An arginine projects from one helix of the binding site on the target, a DNA-binding MarR family transcriptional regulator from Desulfobacterales. It shares this surface with acidic loop residues, threonines and a tyrosine.

Target sequence: MELKDCIVFLLAKNSQAGYRFWGNYIADLEVTTVQAMLLILLGREEGQTSRQLGEQTQLDSATVSGIIDRLVGMKLVTRKRSPEDRRAILLFLTDLGRTKALDLDRRFEEAHQAFLADFSPEEQEVFRGFLKRLQDTHGAIR

Starting minibinder, 74 residues: PPPEALRQILGYRRQLRPLINQLAAIEYEMLQLGPGAPGLDELRRRYAEVSVQYEPIARRLDAVIRADEAAQAQ

The binder initially met the target through two helices and their connecting loop. Its first helix ran past target Glu30, Thr32 and Tyr19, its loop lay against target Asp60, and its second helix crossed target Thr63 and Arg70. All structures and binding outcomes were predicted computationally rather than measured. Each mutant was built from, and compared with, the best design so far, termed the reference.

## Mutant 1

The affinity of the Glu27→Val, Leu40→Tyr, Ala58→Gln mutant was predicted to sink far below the reference. No reliable pose emerged. In the first helix, binder Glu27 had hydrogen-bonded to target Tyr19, Thr32 and the Val34 backbone, whereas the other edited residues only grazed the target. Valine's side chain cannot form such bonds, making it a plausible, though unisolated, cause.

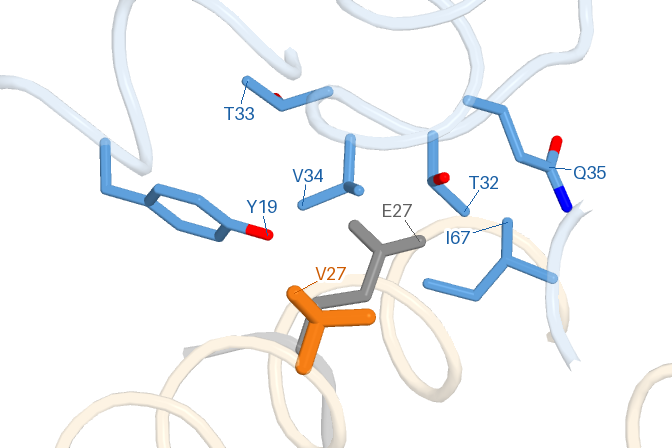
Glu27→Val laid onto the reference pose near target Tyr19, Thr32 and Val34, with the old side chain gray, the new orange and target residues blue. Only one of the repeated predictions is pictured each time, with dashes for its possible hydrogen bonds; a bond that most other predictions lack is treated as absent in the text.

## Mutant 2

For Pro35→Ala, Leu40→Phe and Glu55→Asn, the prediction was reduced binding. Binder Glu55 had formed a salt bridge from the second helix to target Arg70, which the shorter, neutral asparagine scarcely reached. Binder Ala35 lost target Gln58, and the hydrogen bonds to target Tyr19 disappeared. New packing of binder Phe40 against target Thr63 apparently did not compensate.

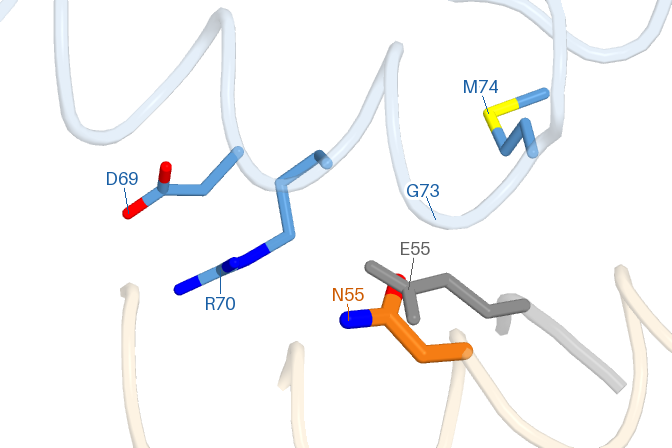
Glu55→Asn beside target Arg70 and Met74.

## Mutant 3

Under Pro35→Ser and Arg44→Ile, modelled binding was impaired. Isoleucine preserved the second helix's packing against target Ala62 and Thr63, but gave up arginine's salt bridge to target Asp60 and hydrogen bond to Thr63. Binder Ser35 hydrogen-bonded to that aspartate, probably a poor substitute for an opposite charge.

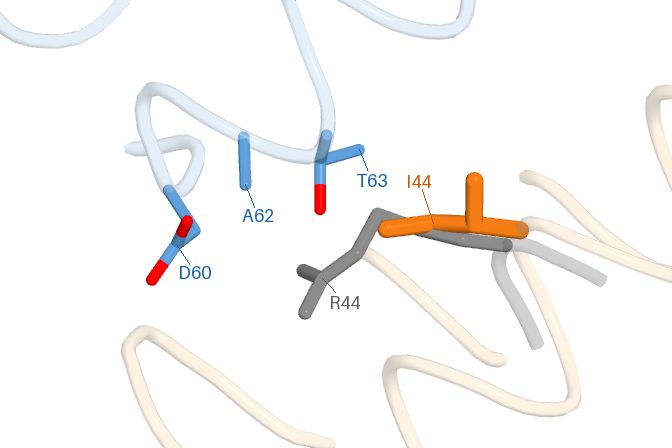
Arg44→Ile beside target Asp60, Ala62 and Thr63.

## Mutant 4

Ala24→Tyr, Tyr47→Met and Tyr54→Gln left the binder about as potent in predicted binding, and were not retained. Binder Met47 lost tyrosine's hydrogen bond to target Gln35, while binder Gln54 gained one to the same residue. Binder Tyr24 rested against target Tyr19, although the hydrogen bonds to that ring were lost. Gains and losses may have cancelled.

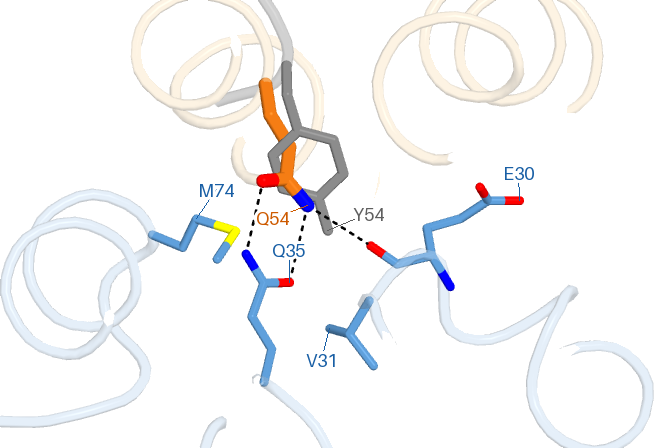
Tyr54→Gln beside target Glu30, Gln35 and Met74.

## Mutant 5

The computed affinity of the Ala48→Glu, Ser51→Leu mutant fell far below the reference. Binder Ser51 had lain against target Arg70, with binder Ala48 at its fringe. Leucine may have crowded the arginine without offering a polar partner, but no dependable pose was available to check this.

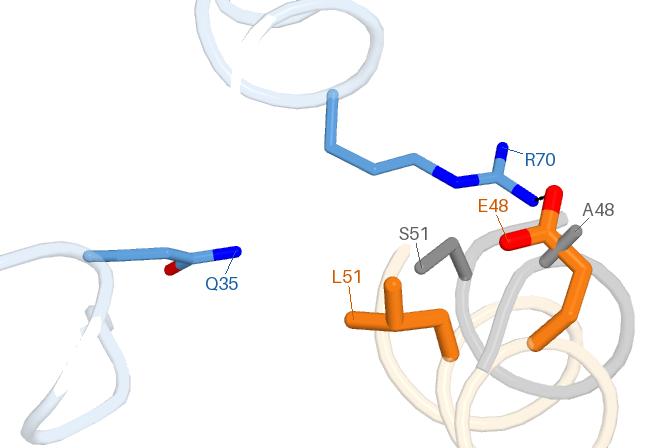
Ser51→Leu and Ala48→Glu near target Gln35 and Arg70.

## Mutant 6

For Arg13→Lys, Ile20→Arg and Leu23→Met, the prediction was enhanced binding. All lay in the first helix. Binder Lys13 kept the salt bridge to target Glu30, binder Arg20 added target Val31 to its position's contact with Glu30, and binder Met23 reached target Arg70 where leucine had touched target Thr32. Extra positive charge near the acidic loop and longer, flexible side chains may have helped, although no edit was tested alone. This mutant became the reference.

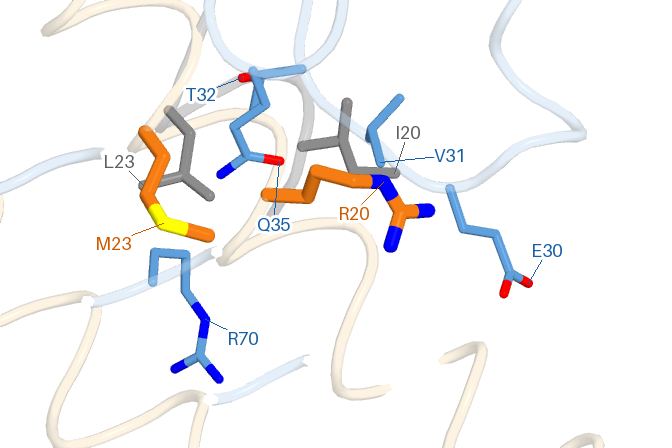
Ile20→Arg and Leu23→Met near target Glu30, Val31, Thr32 and Arg70.

## Mutant 7

Under Met23→Arg, Met30→Arg and Leu40→Tyr, predicted binding was severely impaired. The binder could not be placed with confidence. Its methionines had rested against target Arg70 and Thr63, respectively, and its Leu40 had skirted target Asp60. An arginine at binder position 23 may have repelled the target's own.

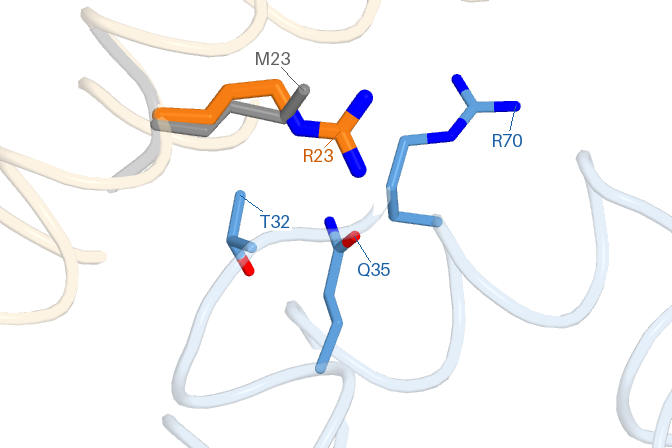
Met23→Arg laid onto the reference pose near target Thr32, Gln35 and Arg70.

## Mutant 8

Ala24→Thr and Gln32→Phe rendered the binder less potent in modelled binding. Binder Thr24 kept its backbone hydrogen bond to target Tyr19 and packed there instead of against target Thr32, while binder Phe32 found no lasting partner. Binder Tyr28 lost its bond to the target Gln16 backbone, suggesting that the branched threonine may have altered how the helix sat.

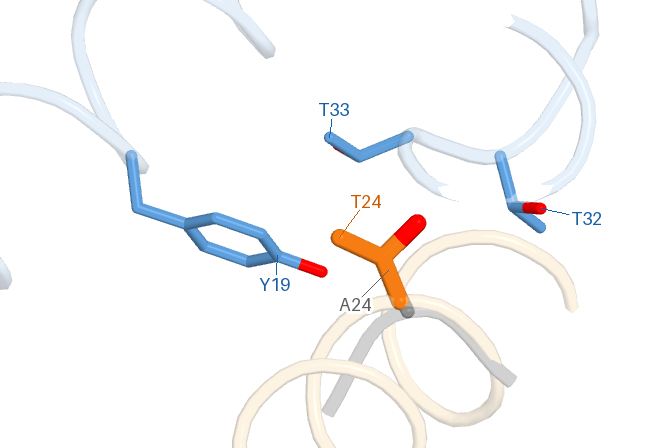
Ala24→Thr beside target Tyr19, Thr32 and Thr33.

## Mutant 9

The affinity of the Lys13→Phe, Arg44→Ile mutant was expected to lie far below the reference. Both hydrophobic replacements still touched the target, but the salt bridges to target Glu30 and Asp60 were gone. Packing alone seemed insufficient beside these carboxylates.

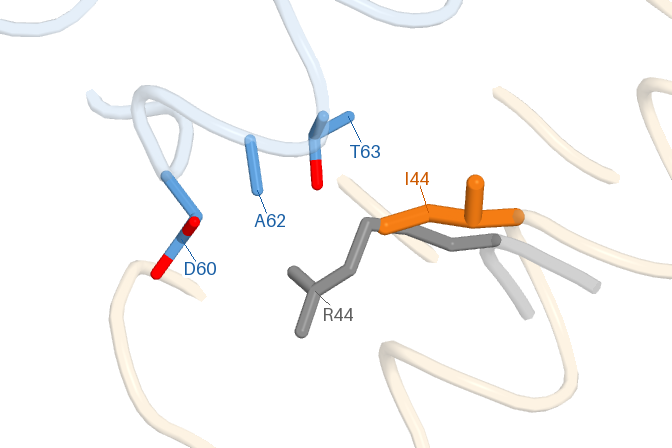
Arg44→Ile near target Asp60, Ala62 and Thr63.

## Mutant 10

For Arg20→Tyr and Tyr54→Trp, the calculation indicated reduced binding. Binder Tyr20 kept arginine's packing and added a hydrogen bond to the target Glu30 backbone, while binder Trp54 gained target Met74. These contacts did not explain the decline. Removal of positive charge near target Glu30 may have contributed, as may the separation of binder Met23 from target Arg70.

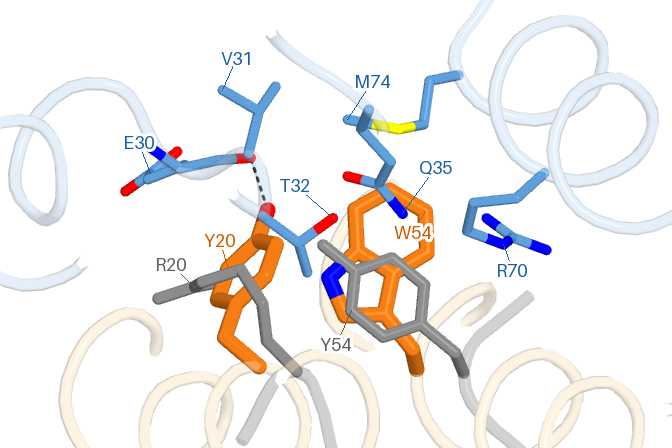
Arg20→Tyr and Tyr54→Trp near target Glu30, Val31, Arg70 and Met74.

## Mutant 11

Under Glu27→Ile, Met30→Ile and Arg66→Tyr, computed binding was greatly impaired. No trustworthy pose remained. Like valine, isoleucine could not reproduce the hydrogen bonds from binder Glu27 to target Thr32 and the Val34 backbone. This loss, or disturbed packing at target Thr63, probably outweighed any relief of repulsion between binder Arg66 and target Lys75.

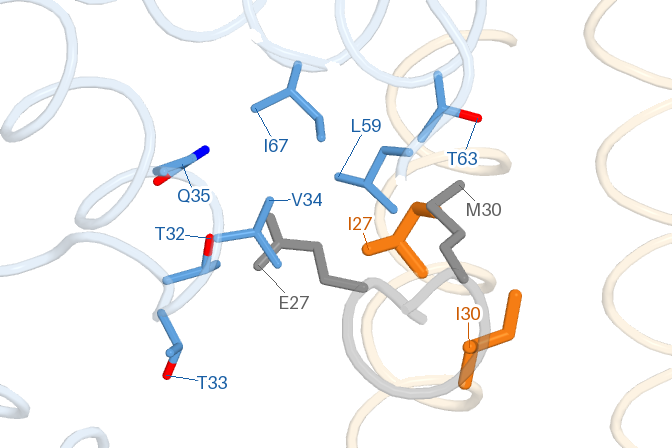
Glu27→Ile and Met30→Ile near target Thr32, Val34 and Thr63.

## Mutant 12

Gln32→His and Gly34→Gln made the binder far less potent in predicted binding. The original residues had only brushed target Ser15 and Gln58, and their replacements added nothing. Yet distant binder Lys13 lost its salt bridge to target Glu30, which paired with binder Arg20 instead. Glycine permits unusual backbone angles, so its removal from the loop may have affected how the helices sat.

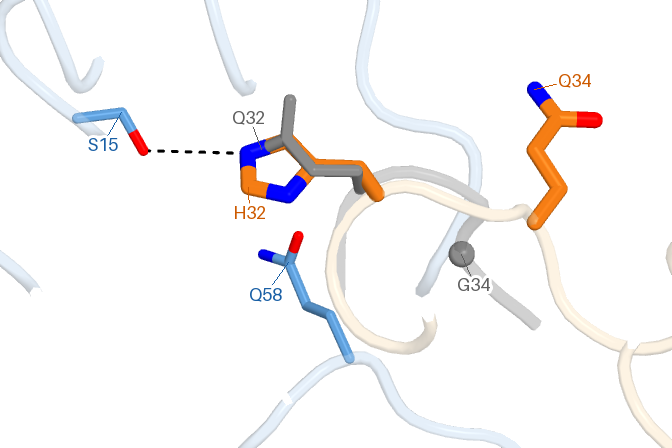
Gln32→His and Gly34→Gln near target Ser15 and Gln58.

## Mutant 13

The modelled affinity of the Glu27→Phe, Met30→His, Pro35→Asn mutant dropped far below the reference. Its placement was uncertain. Phenylalanine put a bulky nonpolar ring where glutamate had accepted hydrogen bonds, a likely mismatch. The other edits may also have disrupted packing against target Thr63, Gln58 and Asp60.

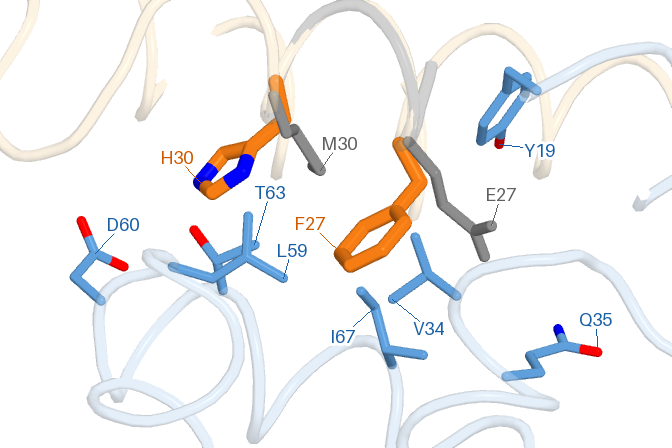
Glu27→Phe and Met30→His laid onto the reference pose near target Tyr19, Val34 and Thr63.

## Mutant 14

For Tyr28→Asp, Leu40→Glu and Arg44→Leu, the prediction was sharply reduced binding. The pose shifted, and binder Asp28 kept none of tyrosine's contacts with target Ser15, Gln16 and Tyr19. Target Asp60 lost its arginine partner and faced binder Glu40 instead. Attraction had presumably become repulsion, despite a new hydrogen bond from that glutamate to target Thr63.

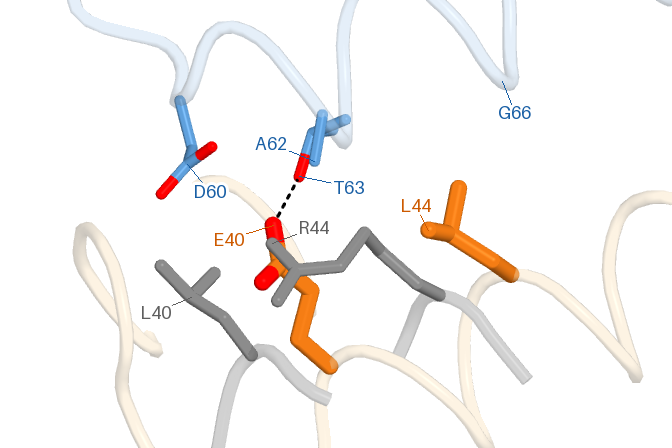
Arg44→Leu and Leu40→Glu near target Asp60, Thr63 and Gly66.

## Mutant 15

Under Leu40→Phe and Glu55→Gln, binding was predicted to be heavily impaired. No convincing pose was found. Glutamine matches glutamate in length but cannot form its salt bridge to target Arg70, suggesting that charge mattered. However, Leu40→Phe accompanied both this edit and the earlier Glu55→Asn, so added bulk near target Asp60 remained an alternative explanation.

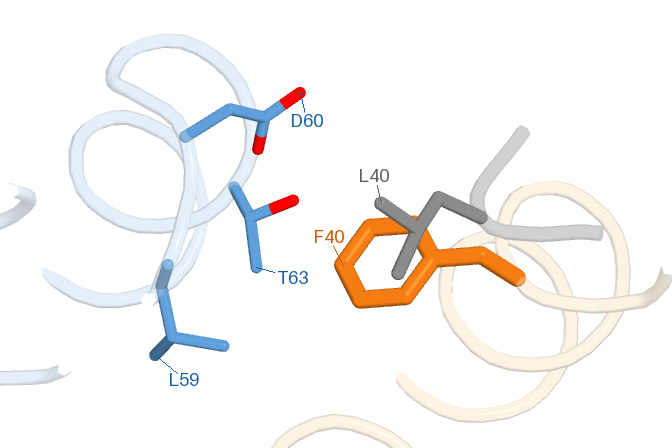
Leu40→Phe near target Leu59, Asp60 and Thr63.

## Mutant 16

Lys13→Leu and Tyr28→Ile rendered the binder much less potent in computed binding. Binder Leu13 lost the salt bridge and nearly all contact with target Glu30. Binder Ile28 still touched target Tyr19 but no longer engaged target Ser15 or Gln16, probably because it lacked the reach of a ring.

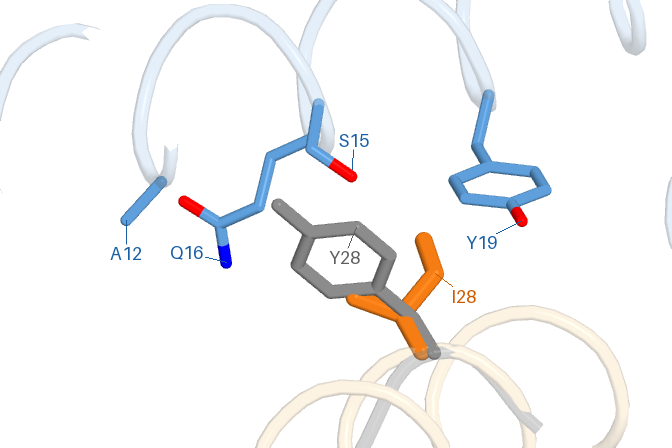
Tyr28→Ile beside target Ser15, Gln16 and Tyr19.

## Mutant 17

The affinity of the Tyr28→Trp, Ser51→Asp mutant was predicted to rise above the reference. Binder Trp28 gave up tyrosine's hydrogen bonds but spread across target Ser15, Gln16 and Tyr19, suggesting that aromatic surface mattered more than the hydroxyl. Binder Asp51 replaced a backbone hydrogen bond to target Arg70 with a salt bridge. Either edit could have produced the gain, and both passed into the new reference.

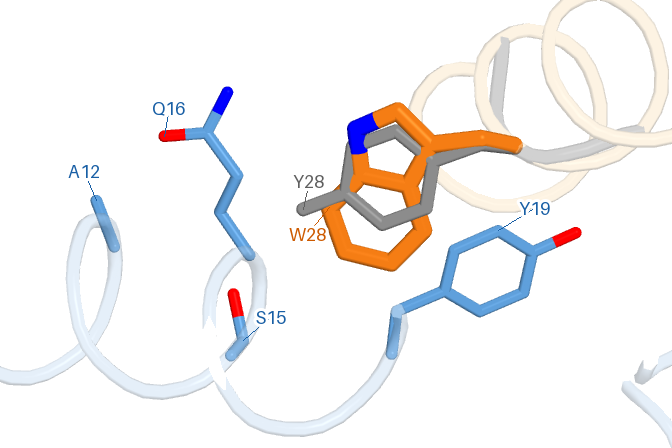
Tyr28→Trp beside target Ser15, Gln16 and Tyr19.

## Mutant 18

For Arg20→Trp and Gly34→Pro, the calculation indicated greatly reduced binding. Binder Trp20 lay against target Val31 and Thr32, abandoning arginine's contact with target Glu30. In the loop, binder Pro34 reached target Ile141 while binder Pro35 lost target Gln58. Lost charge and a stiffened loop were both plausible causes.

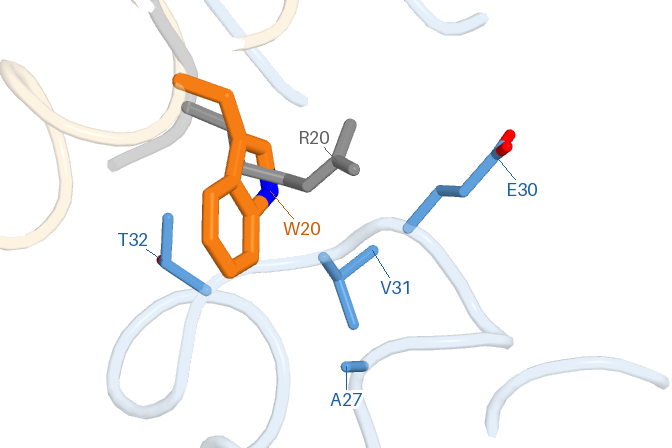
Arg20→Trp near target Glu30, Val31 and Thr32.

## The final design and the target's preferences

Mutant 17 was the best design overall, with predicted binding far better than at the start. It carried Arg13→Lys, Ile20→Arg, Leu23→Met, Tyr28→Trp and Ser51→Asp.

Final sequence: PPPEALRQILGYKRQLRPLRNQMAAIEWEMLQLGPGAPGLDELRRRYAEVDVQYEPIARRLDAVIRADEAAQAQ

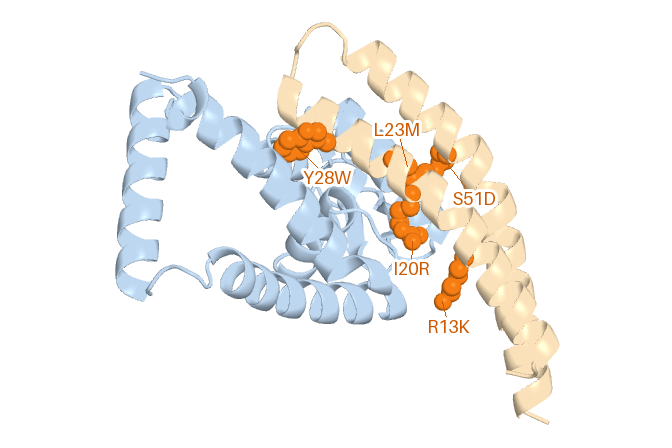
The final complex, with the target pale blue, the binder pale orange and side chains differing from the start shown as orange spheres.

Because edits always came in groups, preferences at single positions remained inferences. The predictions favored a binder that complemented the target's charges locally. This meant basic residues at binder positions 13 and 20 beside target Glu30, arginine at binder position 44 against target Asp60, and carboxylates at binder positions 51 and 55 around target Arg70.

Elsewhere, the favored design had glutamate at binder position 27, hydrogen-bonded to target Thr32, and a large aromatic ring at binder position 28, covering target Ser15, Gln16 and Tyr19. Flexible methionines at binder positions 23 and 30 packed against target Arg70 and Thr63, and the binder loop retained Gly34 and Pro35.

The predictions disfavored designs with hydrophobic replacements at binder positions 13, 27, 44 or 51, neutral amides at 55, aromatic rings at 20 or 40, smaller side chains at 28, or substitutions for the loop's Gly34 and Pro35. Added packing generally did not appear to repay the loss of a well-placed charge.